Researcher: The target is a bacterial addiction module toxin of the HicA family.

Target sequence: MTAKELRHILKAKGCVEVRQNGSHLMVRCGNCPTVIPVHAGEDIGPGLLRKIERQLEPCLGKGWLK

Starting minibinder: SREELEKLIRERIAIYERIIANGGKISKENDKKLVESESKLMNLLPEEVADRVGAAENVYFKLLFGGKPSEELIKALKKIIEILKEQLQ

Modeller: All structures and effects on binding here are computed predictions, not measurements.

Researcher: The first variant is E47R/F61I, in helix 3 of the starting binder, which has no reliable pose to show contacts. Would it likely compromise the hold on the target?

Modeller: Yes, the predicted hold weakens. The variant's placement is also uncertain, and neither edit can be singled out. The start remains the parent, the best design so far.

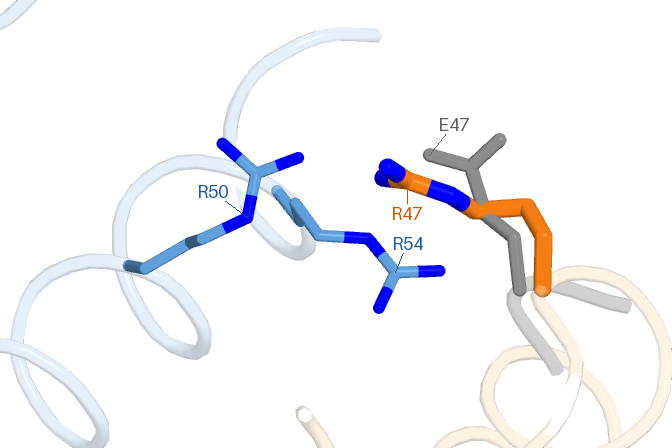
E47R near target Arg50 and Arg54, with the old binder laid onto the new pose, the old side chain gray, the new orange and target residues blue. These views use one predicted model apiece and draw its polar contacts as dashes; some don't hold up in repeat predictions, and the text doesn't count them.

Researcher: D31V/E47D changes helices 2 and 3, where the old contacts are unknown. Does it give the target a stronger partner?

Modeller: No, a weaker one is predicted. It removes one negative charge and shortens another acidic side chain, but no dependable pose explains the loss.

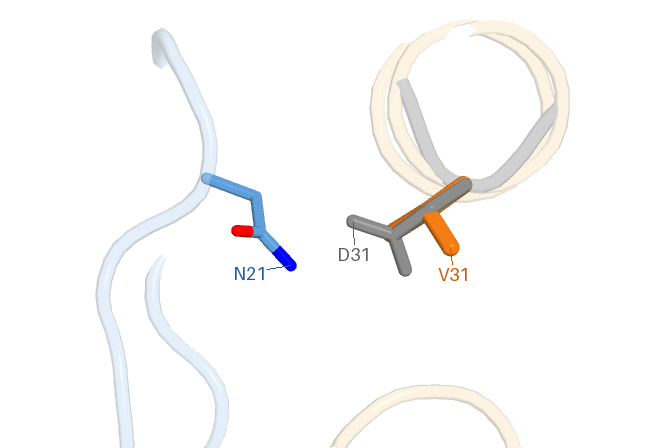
D31V near target Asn21, with the old binder laid onto the new pose.

Researcher: F65R swaps a helix 3 aromatic ring, its contacts uncertain, for a positive charge. Does it gain or lose affinity?

Modeller: It loses predicted affinity. The binder still has no clear placement, so the cause stays open.

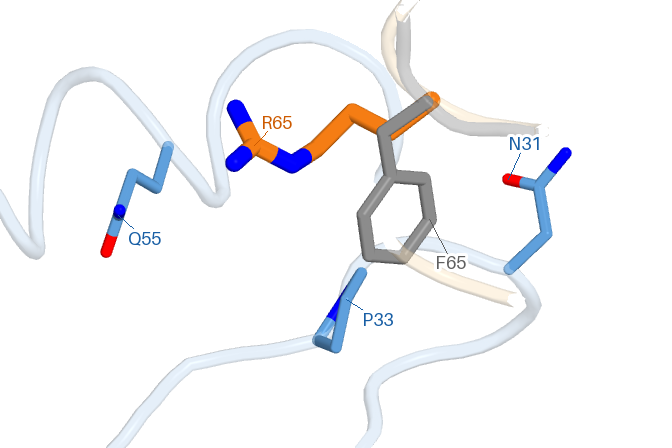
F65R near target Asn31, Pro33 and Gln55, with the old binder laid onto the new pose.

Researcher: Would E47D alone, shortening the binder's still unplaced Glu47, compromise the hold?

Modeller: Unlikely; the predicted hold stays about the same, and the parent is kept. The pose remains unsettled, but this points to D31V as the liability in the earlier pair.

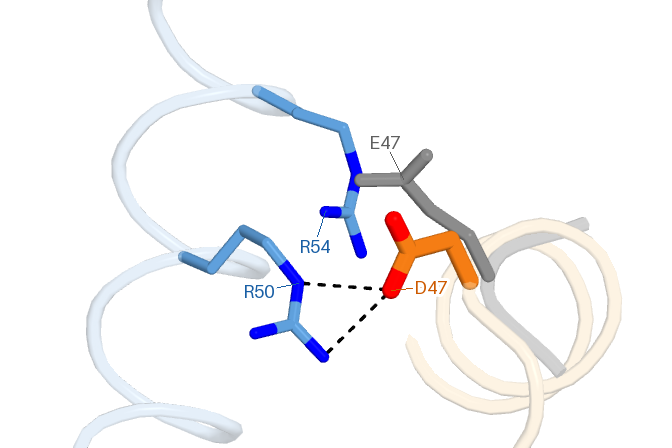
E47D beside target Arg50 and Arg54.

Researcher: E47S/L64E removes one acid from helix 3 and adds another, again with no known contacts. Is this a stronger partner?

Modeller: No, it is modelled as weaker. Without a trustworthy pose, I cannot explain why or separate the edits.

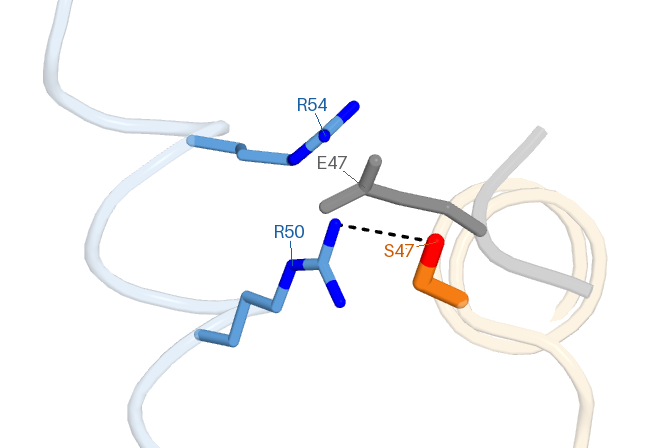
E47S beside target Arg50 and Arg54.

Researcher: E57M makes a helix 3 acid, its partners unknown, hydrophobic. Does affinity rise or fall?

Modeller: Computed affinity falls. The placement stays too uncertain for contacts to explain it.

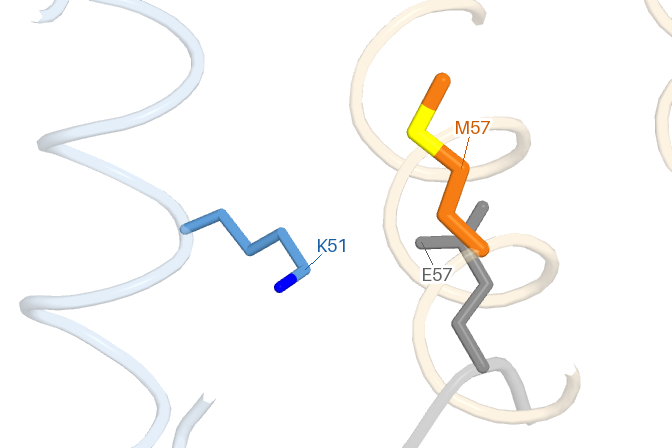
E57M beside target Lys51.

Researcher: K62E reverses a charge in helix 3, where binder Lys62 has no assignable contacts. Would that compromise the hold?

Modeller: Unlikely; the predicted hold tightens greatly, and this becomes the parent. The binder now has a credible pose, with its Glu62 lying against target Met26 and forming a salt bridge with target Arg28. The edit probably turns repulsion between two positive charges into attraction.

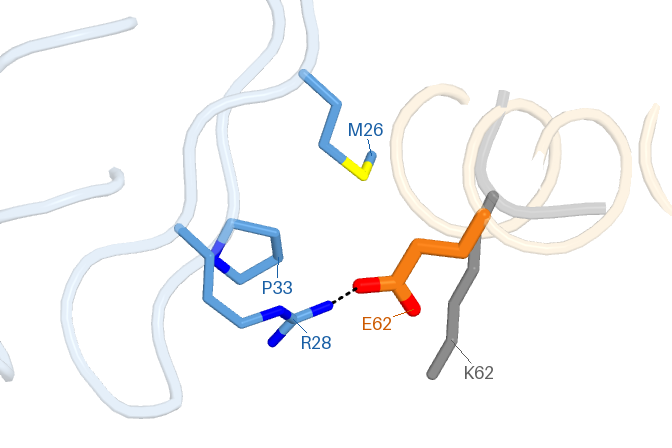
K62E beside target Met26, Arg28 and Pro33.

Researcher: Binder Asp51, in helix 3, rests against target Arg54 in a salt bridge. Does D51W make a stronger partner?

Modeller: No, a far weaker one is predicted, and the pose becomes uncertain. Tryptophan cannot supply the negative charge, and its bulk may also crowd the interface.

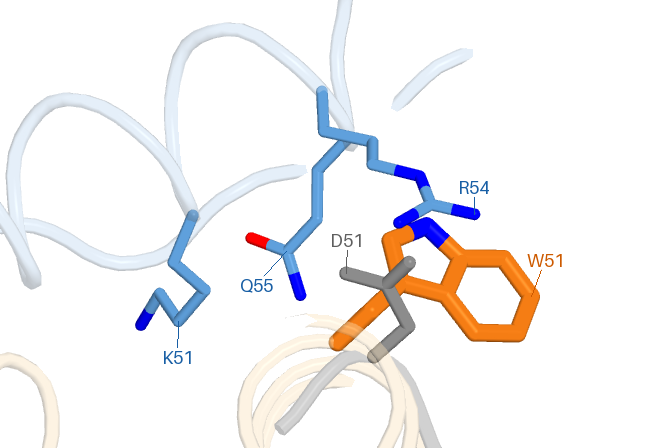
D51W beside target Lys51, Arg54 and Gln55.

Researcher: Binder Asp31 touches target Gly22 and Ser23, hydrogen bonding to Ser23, its backbone and His24. Binder Leu64 touches target Asn21. Does D31L/L64M gain or lose affinity?

Modeller: Predicted affinity drops sharply. Binder Leu31 finds no lasting contact, while Met64 meets target Met26 and Val35 and bonds through its backbone to target Arg19. The pose shifts, separating binder Leu34, Glu38 and Met42 from target His24, Leu48 and Gly47, respectively. Losing the aspartate's bonds may unmoor helix 2, though this pair cannot establish that.

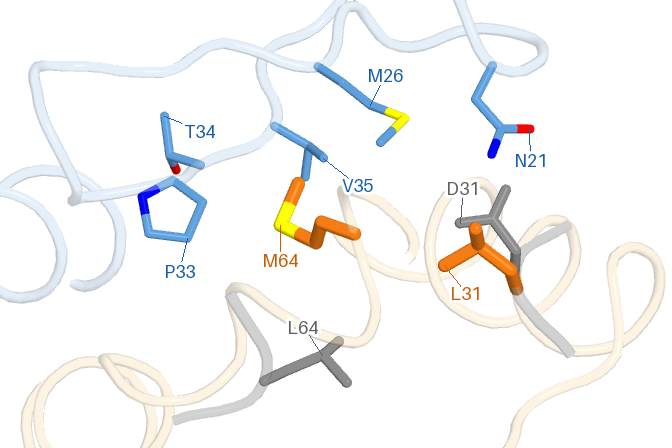
D31L/L64M near target Asn21, Met26, Pro33, Thr34 and Val35, with the old binder laid onto the new pose.

Researcher: Binder Glu47 also lies against target Arg54 and forms a salt bridge. Would E47A compromise the hold?

Modeller: Yes, a looser hold is expected. Alanine only grazes that arginine, so the lost bridge is the likely cost. That fits the earlier tolerance of aspartate, which keeps the charge.

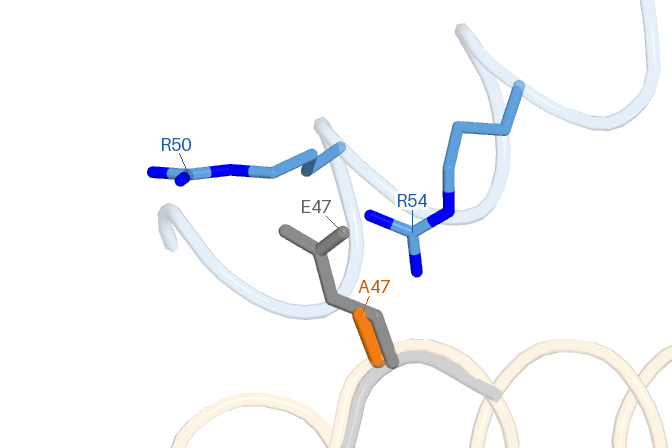
E47A beside target Arg50 and Arg54.

Researcher: D31L alone replaces the aspartate bonded to target Ser23 and His24. Does the target get a stronger partner?

Modeller: No, a much weaker one in the prediction, with no settled pose. This edit is therefore damaging without L64M. Leucine, like the earlier valine, has no side-chain hydrogen bonding groups, which this polar site seems to need.

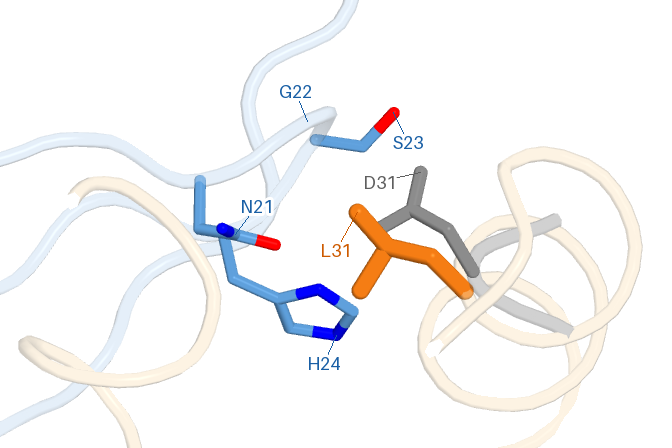
D31L near target Asn21, Gly22, Ser23 and His24, with the variant laid onto the parent's pose.

Researcher: Binder Ser39, in helix 2, hydrogen bonds to the backbone of target Gly45. What does S39N do to affinity?

Modeller: It gains predicted affinity and is carried forward. Asparagine keeps that bond, sits against Gly45 and adds a bond to the backbone of target Asp43. Its longer side chain can both donate and accept hydrogen bonds, which probably lets it span the two sites.

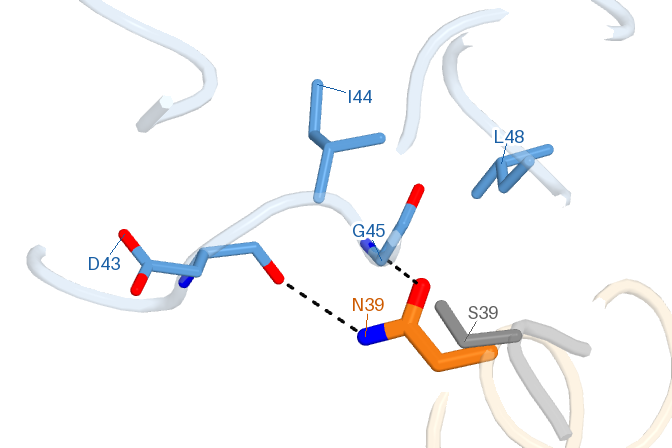
S39N beside target Asp43, Ile44, Gly45 and Leu48.

Researcher: In helix 2, binder Glu38 contacts target Leu48, while binder Asn43 touches target Pro46 and bonds to the backbone of Gly47. Would E38I/N43W compromise the hold?

Modeller: Yes, the modelled hold weakens. Isoleucine still meets target Leu48 and tryptophan still meets Pro46, but the bond to Gly47 disappears. That may be the cost, although two edits came together.

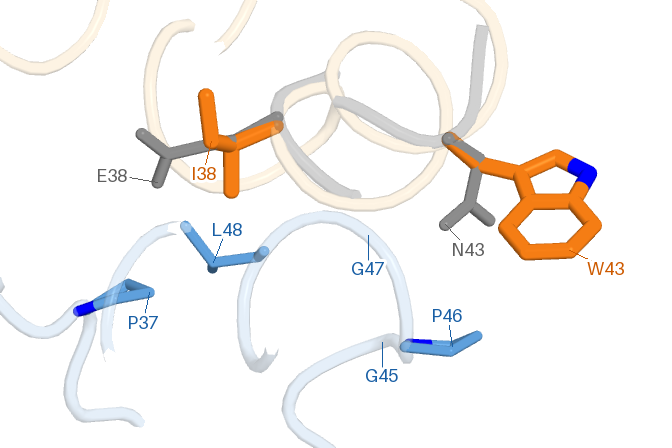
E38I/N43W beside target Pro37, Gly45, Pro46, Gly47 and Leu48.

Researcher: Binder Lys40, in helix 2, makes no consistent target contact. Does K40R make a stronger partner?

Modeller: No, an equivalent one is predicted, so the parent stays. Arginine does not engage the target either and keeps the same charge, which probably explains the indifference.

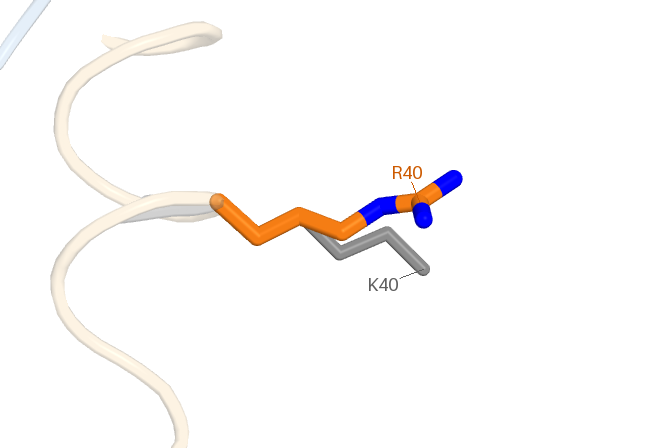
K40R, with no target residue close enough to draw.

Researcher: E38I alone replaces the glutamate against target Leu48. Is affinity gained or lost?

Modeller: Computed affinity rises, making this the parent. Isoleucine touches the same leucine, and a hydrocarbon side chain presumably suits that neighbour better than a charged one. This also implicates N43W in the earlier pair's loss.

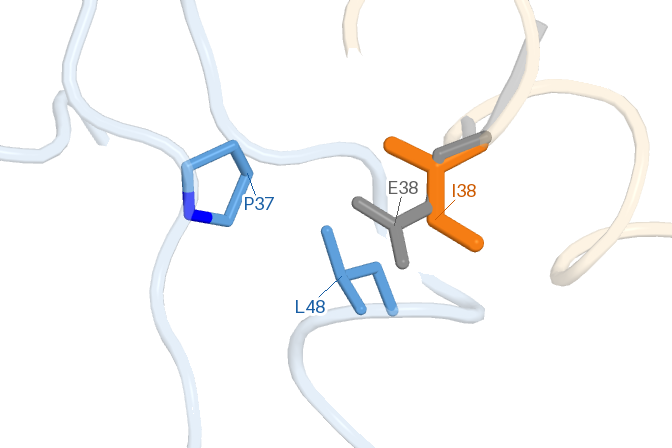
E38I beside target Pro37 and Leu48.

Researcher: Binder Ile38 now meets target Leu48. Binder Phe65 lies across target Arg19, Gln20, Asn21 and Met26, its backbone bonding to Arg19. Would I38K/F65I compromise the hold?

Modeller: Yes, severely, according to the prediction, and no reliable pose remains. Lysine may put a charge against the leucine, and branched isoleucine may fit poorly where the ring lay. Their shares of the loss are unknown.

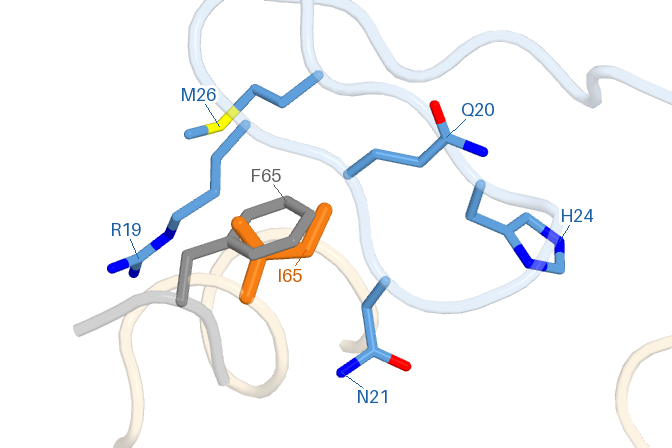
F65I beside target Arg19, Gln20, Asn21, His24 and Met26.

Researcher: A50S/F65M replaces that same ring along with binder Ala50, in helix 3, which only brushes target Lys51 and Arg54. Is this a stronger partner?

Modeller: Yes, a stronger one is predicted, and both edits are kept. Binder Ser50 hydrogen bonds to target Arg54, while Met65 retains the phenylalanine's contacts and adds target His24. Binder Asn58 and Glu62 lose their packing against target Pro33 and Met26, respectively. The new bond, methionine's flexibility or both could account for the gain.

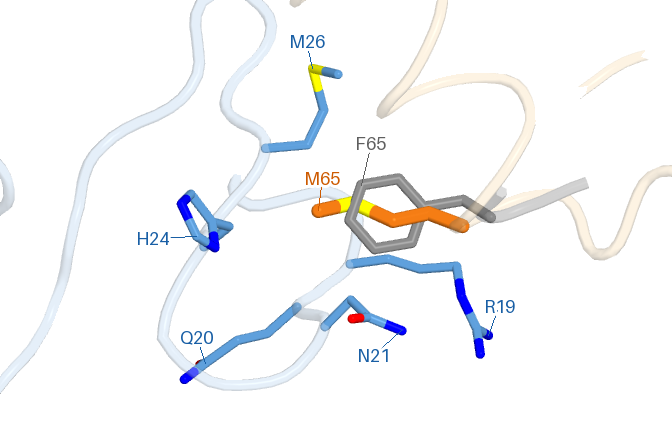
F65M beside target Arg19, Gln20, Asn21, His24 and Met26.

Researcher: Binder Asn58, in helix 3, still hydrogen bonds to the backbone of target Pro33. Does N58Q gain or lose affinity?

Modeller: It loses predicted affinity. Glutamine touches target Pro33 and Thr34 and bonds instead to the backbone of Val35, while binder Glu62 regains target Met26. These added contacts do not explain the loss; perhaps the shorter amide has better geometry.

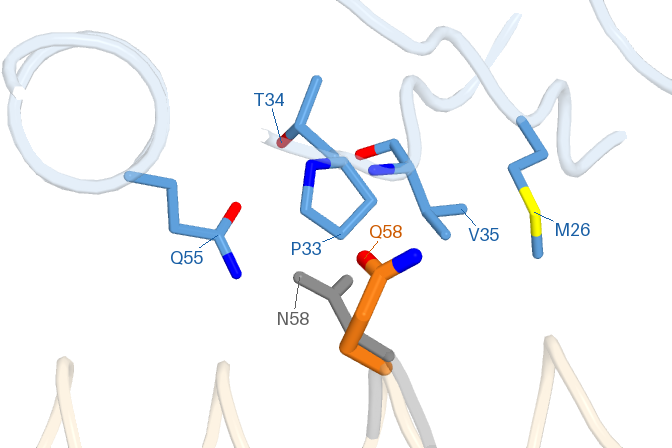
N58Q beside target Met26, Pro33, Thr34, Val35 and Gln55.

Researcher: Which design is best overall?

Modeller: The one carrying E38I/S39N/A50S/K62E/F65M. It has a confidently modelled interface and is predicted to bind far better than the start.

Its sequence: SREELEKLIRERIAIYERIIANGGKISKENDKKLVESINKLMNLLPEEVSDRVGAAENVYFELLMGGKPSEELIKALKKIIEILKEQLQ

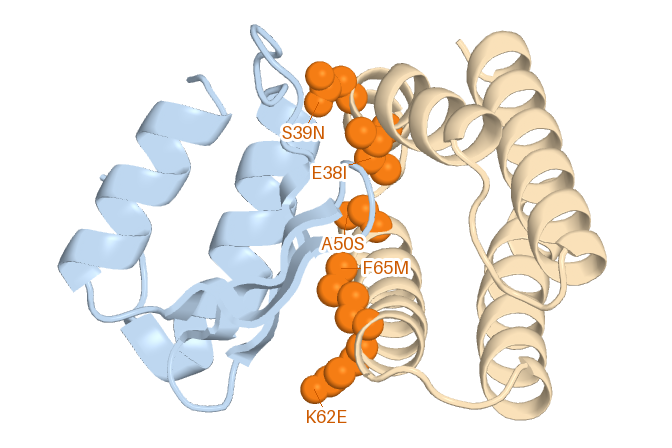
The whole final complex, with the target pale blue, the binder pale orange and side chains that differ from the start as orange spheres.

Researcher: What does this target want from a binder?

Modeller: The predictions favor acids on helix 3 facing the target's arginines: Glu62 for Arg28, and Glu47 and Asp51 for Arg54. On helix 2, they favor hydrogen bonding side chains: Asp31 for target Ser23 and His24, and Asn39 and Asn43 for the target backbone at Asp43, Gly45 and Gly47. Hydrophobic Ile38 suits target Leu48, which binder Met42 also touches. Binder Ser50, facing target Arg54, and Met65, spread over the target patch around Asn21 and Met26, are favored as a pair.

The things to avoid on the binder are lysine at 62, hydrophobic replacements for the acids at 31, 47 and 51, and probably a bulky ring at 43. At 58, the predictions prefer asparagine to glutamine, even though the longer side chain touches more of the target.